The target is an archaeal phosphoribosyltransferase.

Target sequence: MQYLRLYWDDIEELCIEIAREIKKRRLDFDIIIGLARGGLIPSRILSDLLDNDELYTVRVKFYSGIAETEDEPRIIHPVQIDVSGKNILLVDDIADTGRSLMLAQKHLKDKKAGKVTVVTLIKKPSSKFIPDIYVQDTDAWVIFPWEVRETVRLLASKYNGDELQEALRQAEITNSEAKEALEP

Starting minibinder sequence: SAEFERILRKVSRITQRNLLKKESKKADILKDIFQNMKNAGNGSEKALKNVIKLSKEFLKAAAESGSKKDIEDFKEIFKEFMKFMARLKAAQ

Every structure and effect described here was predicted by computer, and none was measured.

The first mutant changed the binder's Gln16 to Phe, in helix 1, and was a large loss for predicted binding. Gln16 had rested against the target's Leu4 while hydrogen bonding to the backbone of Arg5 and to Asp10. The mutant could not be placed reliably on the target, so its contacts were unknown. A phenyl ring cannot replace the hydrogen bonds of an amide, which may explain the loss. The starting design remained the parent sequence, the best design so far and the basis for the next edit.

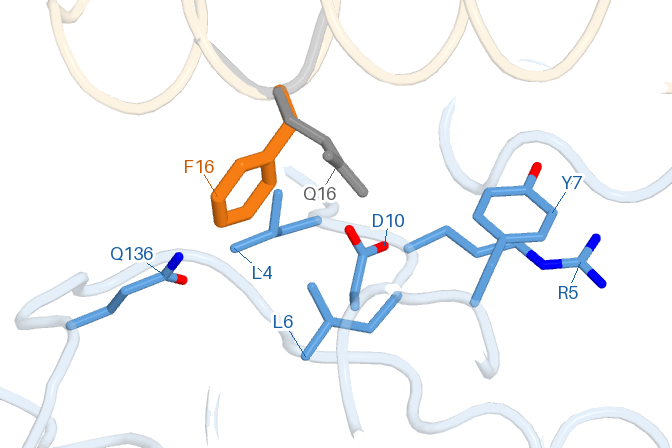
Gln16 to Phe is overlaid on the parent's pose, with the old side chain in gray, the new one in orange, and target residues including Leu4, Arg5 and Asp10 in blue. The close-ups each come from a single predicted structure, whose polar contacts are dashed; some don't hold up in repeat predictions, and the text doesn't count them.

When it came to Arg13 to Trp, also in the binder's helix 1, predicted binding got worse. Arg13 had formed salt bridges with an acidic patch on the target made of Asp9, Asp10 and Glu13. No dependable arrangement emerged for the mutant, but a neutral indole probably offered that patch less than a positive charge did. The edit was dropped.

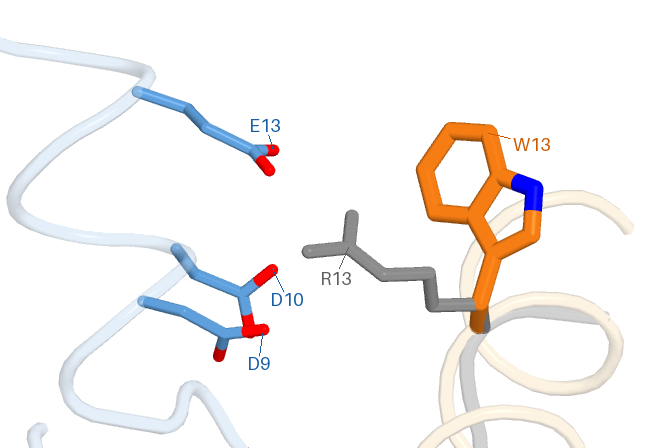
Arg13 to Trp is overlaid on the parent's pose beside the target's Asp9, Asp10 and Glu13.

The Arg13 to Asp substitution sharply reduced predicted affinity for the target. Again the position of the binder was uncertain. Reversing the charge would both remove the salt bridges and set a carboxylate against the target's Asp9, Asp10 and Glu13, so repulsion is a plausible reason why this mutant fared worse than the neutral Trp. The parent sequence was unchanged.

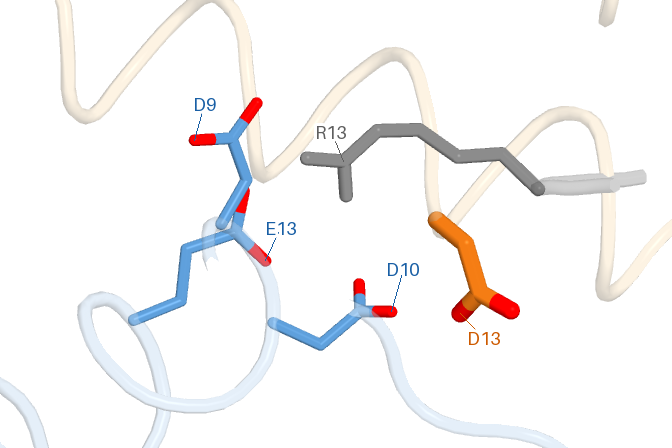
Arg13 to Asp is shown with the target's Asp9, Asp10 and Glu13.

Next to the parent sequence, the Arg13 to Lys mutant was predicted to bind the target better. Lys13 made salt bridges to the target's Asp9, Asp10 and Glu13, just as Arg13 had. Taken together, the edits here suggested a need for positive charge, although the contacts did not explain the advantage of Lys over Arg. Lys13 was carried forward.

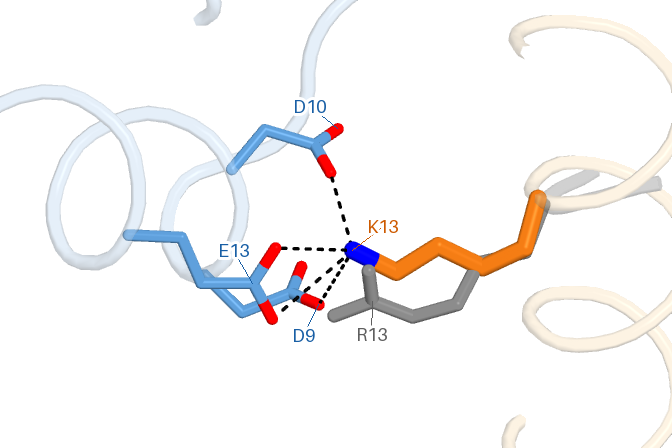
Arg13 to Lys is shown with the target's Asp9, Asp10 and Glu13.

For Leu19 to Val, further along the binder's helix 1, the prediction was a large improvement. Leu19 had lain against the target's Gln2 and Leu4, whereas Val19 touched only Leu4. Elsewhere, the binder's Lys31 gained a hydrogen bond to the target's Gln2, and the binder's Phe34 settled against the target's Glu172. The shorter side chain may have kept the useful hydrophobic contact while letting helix 2 sit more closely. Val19 joined Lys13 in the parent sequence.

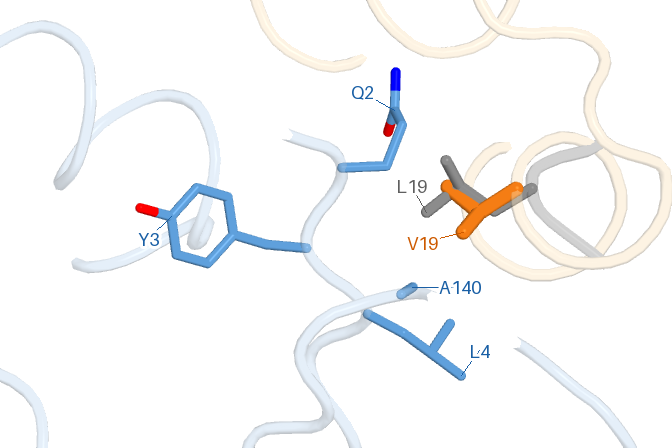
Leu19 to Val is shown with the target's Gln2, Tyr3, Leu4 and Ala140.

Changing the binder's Gln16 to Trp was a large loss for predicted binding. In the parent sequence, Gln16 still touched the target's Leu4 and hydrogen bonded to its Arg5 backbone and Asp10. The mutant gave no trustworthy bound structure. As with Phe, a bulky aromatic group seemed a poor substitute for a slender polar one, and the edit was not kept.

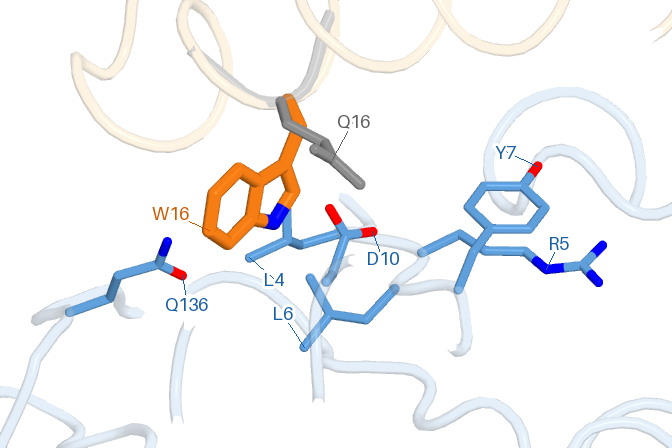
Gln16 to Trp is overlaid on the parent's pose near target residues including Leu4, Arg5 and Asp10.

With Ser12 to Gly, in the binder's helix 1, predicted binding got much worse. The serine hydroxyl had hydrogen bonded to the target's Glu172, while Gly12 made no lasting contact. The binder also lost the salt bridge from its Lys13 to the target's Asp9 and the contact between its Phe34 and the target's Glu172. The hydroxyl may have helped align its neighbours, and the flexibility of glycine could also have loosened the helix. Ser12 stayed.

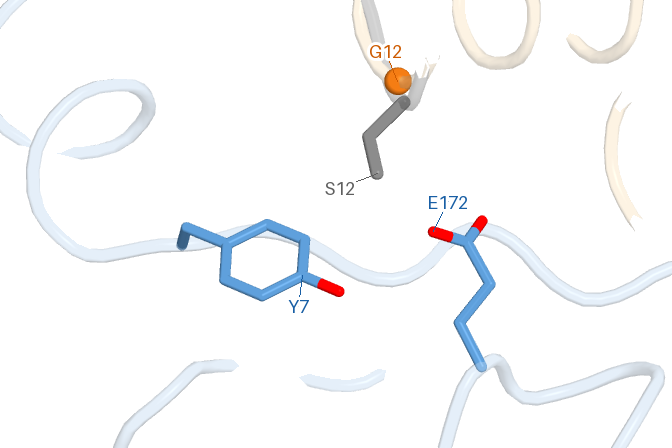
Ser12 to Gly is shown with the target's Tyr7 and Glu172.

The Lys38 to Asp substitution, in the binder's helix 2, greatly enhanced predicted affinity. Lys38 had only grazed the target's Thr174. Asp38 nestled against that residue and hydrogen bonded to both the backbone and the side chain of the target's Asn175. A short carboxylate can accept hydrogen bonds from amide NH groups, which lysine's side chain cannot, and this probably contributed to the gain.

Helix 1 changed its contacts too. The binder's Ser12 now touched and hydrogen bonded to the target's Tyr7, and the binder's Lys13 leaned on the target's Asp10. Salt bridges disappeared between the binder's Arg9 and the target's Asp9 and Asp10, and between Lys13 and the target's Glu13, so a better predicted interface did not require keeping every charge pair. Asp38 entered the parent sequence alongside Lys13 and Val19.

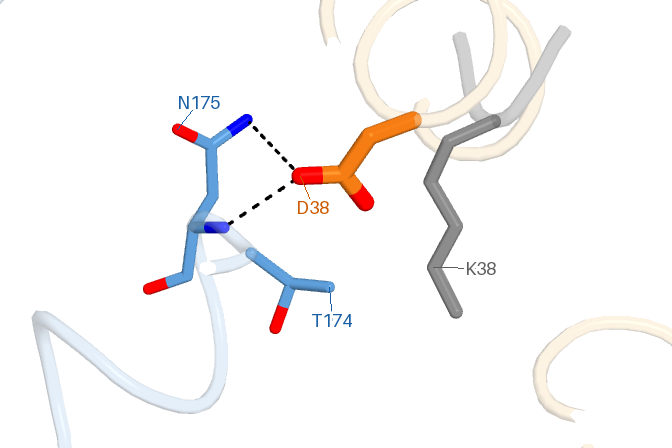
Lys38 to Asp is shown with the target's Thr174 and Asn175.

Compared with this updated parent sequence, a repeat of Gln16 to Trp was predicted to bind far worse. This time the contacts could be read. Trp16 pressed against the target's Leu4, Leu6 and Asp10 but lacked glutamine's hydrogen bonds to the Arg5 backbone and Asp10. The binder's Ser12 also lost its hydrogen bond to the target's Tyr7, and the binder's Lys13 its close packing with Asp10. The added surface contact apparently did not repay the lost polar bonds, and Gln16 was retained.

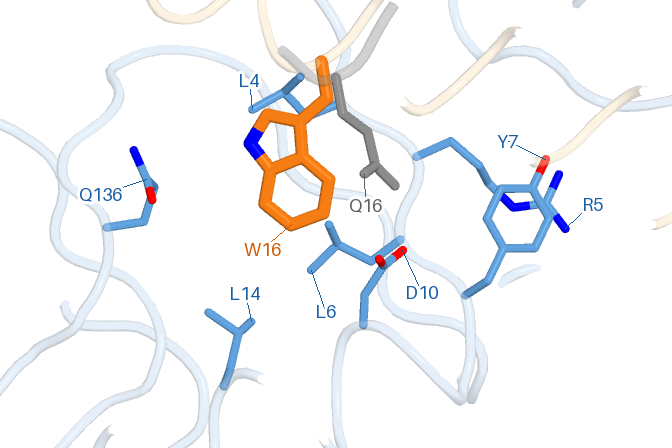
Gln16 to Trp is shown among target residues including Leu4, Arg5, Leu6, Tyr7 and Asp10.

When the edit was Gln16 to Arg, predicted binding got worse. Arg16 lay along the target's Leu4 and Leu6 and formed a salt bridge with Asp10, but the hydrogen bond to the Arg5 backbone was gone. The binder's Ser12 and Lys13 lost the same contacts as with Trp, though Lys13 regained its salt bridge to the target's Glu13. Keeping a polar link to Asp10 may have softened the loss, yet glutamine seemed better suited to reaching the backbone as well. The edit was set aside.

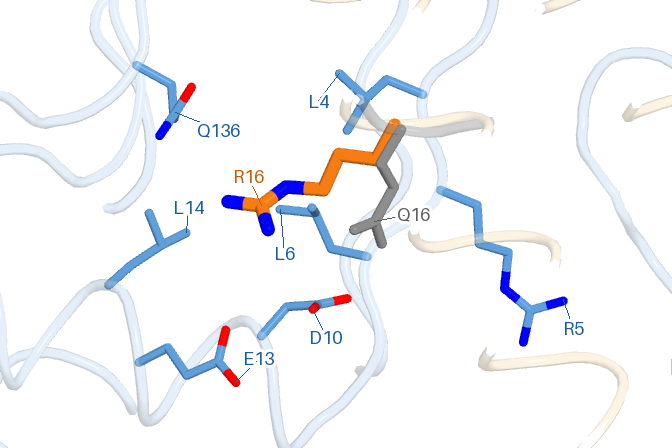
Gln16 to Arg is shown among target residues including Leu4, Arg5, Leu6, Asp10 and Glu13.

The computed result for Leu30 to Arg, in the binder's helix 2, was a large setback. Both side chains merely brushed the target's Glu172, so the interface contacts did not explain it. One possibility is that leucine supported the binder's own fold in a way that a charged residue could not. Leu30 remained in the parent sequence.

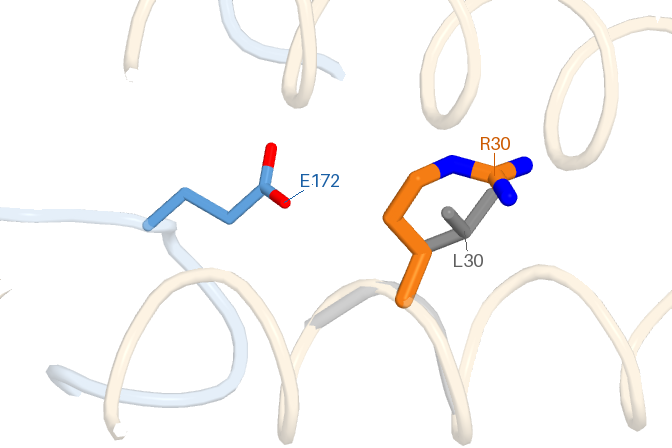
Leu30 to Arg is shown with the target's Glu172.

Changing the binder's Ser12 to Trp was a large loss for modelled binding. Serine had hydrogen bonded to the target's Tyr7 and Glu172 while sitting against Tyr7. Trp12 spread over the target's Arg5, Tyr7 and Glu172 and bonded to the Glu172 backbone, but serine's hydrogen bonds vanished, as did the packing of the binder's Lys13 against the target's Asp10. Since Gly had also fared badly, the site appeared to favor a side chain both small and polar. Ser12 was kept.

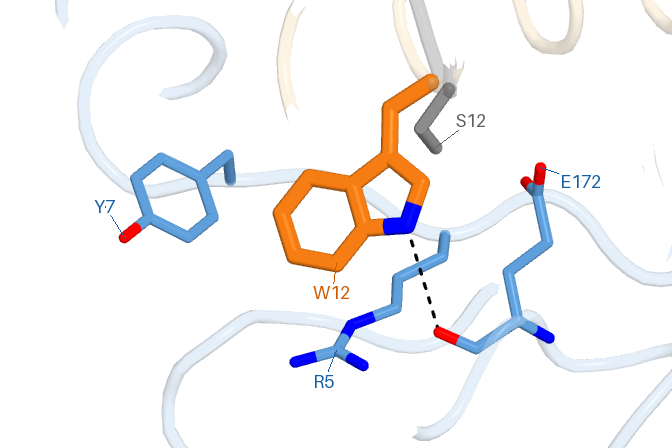
Ser12 to Trp is shown with the target's Arg5, Tyr7 and Glu172.

As for Lys22 to His, in a loop of the binder, predicted binding stayed about where it was. Lys22 had no persistent partner on the target, and His22 made only glancing contact with the target's Asp139. The position probably lay too far toward the rim for this exchange to matter, and the parent sequence kept Lys22.

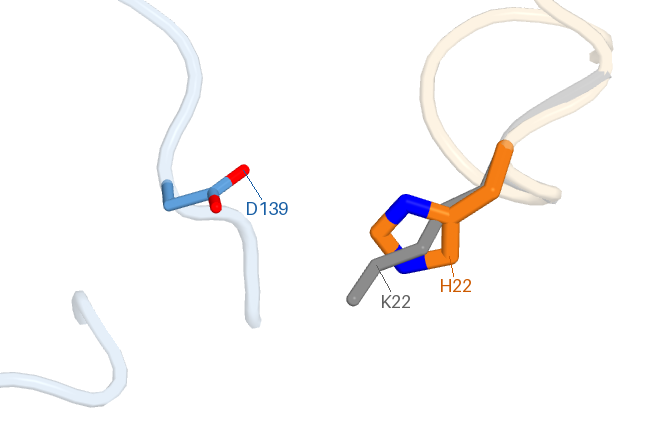
Lys22 to His is shown with the target's Asp139.

The Phe34 to Gly substitution, in the binder's helix 2, reduced predicted affinity. The ring had covered the target's Glu172 and Thr174, and glycine held no stable contact. On the binder's helix 1, Ser12 and Thr15 lost their hydrogen bonds to the target's Tyr7 and Glu172, respectively, and Lys13 no longer lay against the target's Asp10. Salt bridges returned from the binder's Arg9 to the target's Asp9 and Asp10, and from Lys13 to the target's Glu13, without making up the difference. The ring thus seemed to help seat both helices, and the edit was dropped.

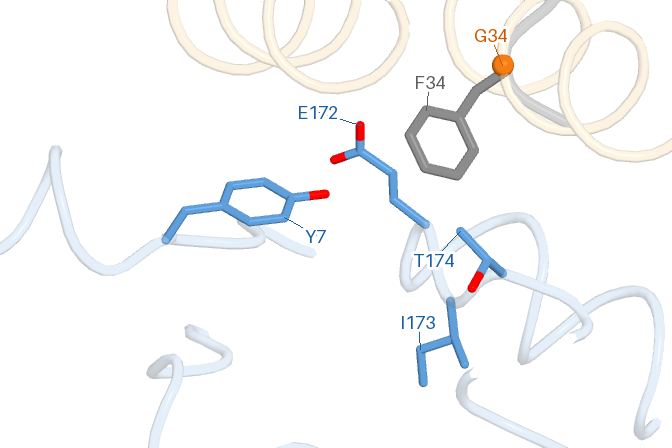
Phe34 to Gly is shown with the target's Tyr7, Glu172, Ile173 and Thr174.

Next to the parent sequence, the Asp32 to Ser mutant was predicted to bind about equally well. Asp32, in the binder's helix 2, had rested against the target's Arg169 and formed a salt bridge with it. Ser32 offered a hydrogen bond to the same arginine, which suggested that a neutral polar partner could suffice here. With no clear gain, Asp32 stayed.

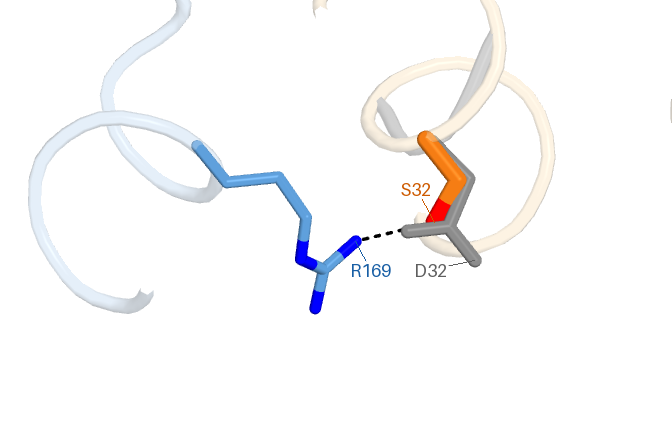
Asp32 to Ser is shown with the target's Arg169.

For the binder's Phe34 to Ile, the prediction was a large setback. Ile34 still touched the target's Glu172 but no longer reached Thr174. As with Gly, the binder's Ser12 and Thr15 lost their hydrogen bonds to the target's Tyr7 and Glu172, while the binder's Lys13 traded its packing with the target's Asp10 for a salt bridge to Glu13. A branched aliphatic group apparently could not stand in for the flat ring, though the contacts left unclear why it fared worse than glycine. Phe34 was retained.

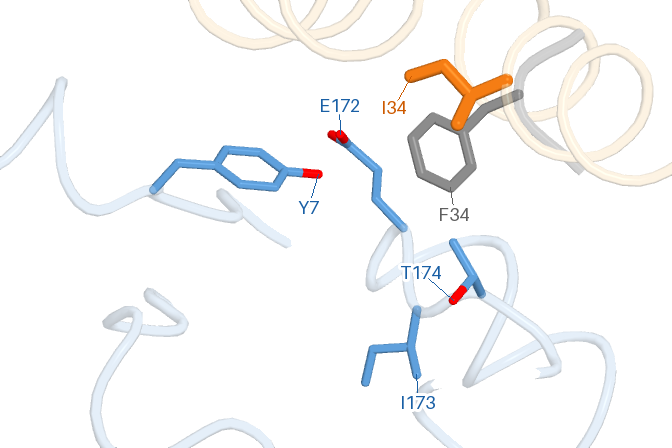
Phe34 to Ile is shown with the target's Tyr7, Glu172, Ile173 and Thr174.

Asp28 to Glu, in the binder's helix 2, was roughly neutral for predicted binding. Both acids formed a salt bridge with the target's Arg169 and a hydrogen bond with its Gln170. The longer Glu28 came near the like-charged Glu166 of the target and lost a backbone hydrogen bond to Arg169, and the binder's Lys31 lost its bond to the target's Tyr3 backbone. The preserved contacts may have been the ones that mattered most. The edit was not carried forward.

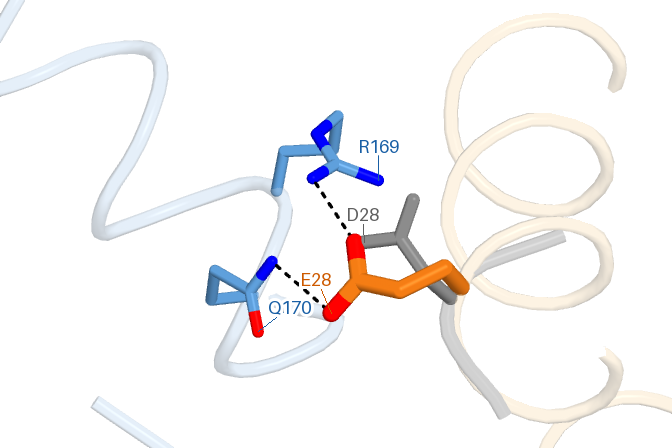
Asp28 to Glu is shown with the target's Arg169 and Gln170.

The best design overall carried Arg13 to Lys, Leu19 to Val and Lys38 to Asp. It was predicted to bind far better than the starting design, and its interface was modelled with confidence.

Final sequence: SAEFERILRKVSKITQRNVLKKESKKADILKDIFQNMDNAGNGSEKALKNVIKLSKEFLKAAAESGSKKDIEDFKEIFKEFMKFMARLKAAQ

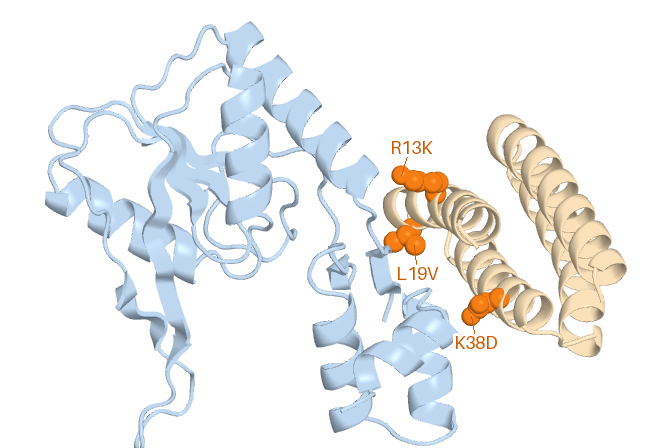
The whole final complex is shown with the target in pale blue, the binder in pale orange, and the side chains that differ from the start as orange spheres.

On the binder's helix 1, the predictions favored a small hydroxyl at position 12 for the target's Tyr7 and Glu172, and a positive charge at 13, preferably Lys, for its Asp9 and Asp10. They also favored Gln at 16 to link the target's Arg5 backbone and Asp10, and a compact hydrophobic Val at 19 against its Leu4. On helix 2, they favored the Phe ring at 34 over the target's Glu172 and Thr174, and Asp at 38 to accept hydrogen bonds from its Asn175. The binder's Lys31, never edited, also engaged the target's Gln2, Tyr3, Gln170 and Glu172.

There was room for either acid at binder position 28 and for Asp or Ser at 32, both facing the target's Arg169, and for Lys or His at 22. The predictions argued against Gly or Trp at 12, Asp or Trp at 13, aromatic residues or Arg at 16, Arg in place of Leu30, and loss of the ring at 34.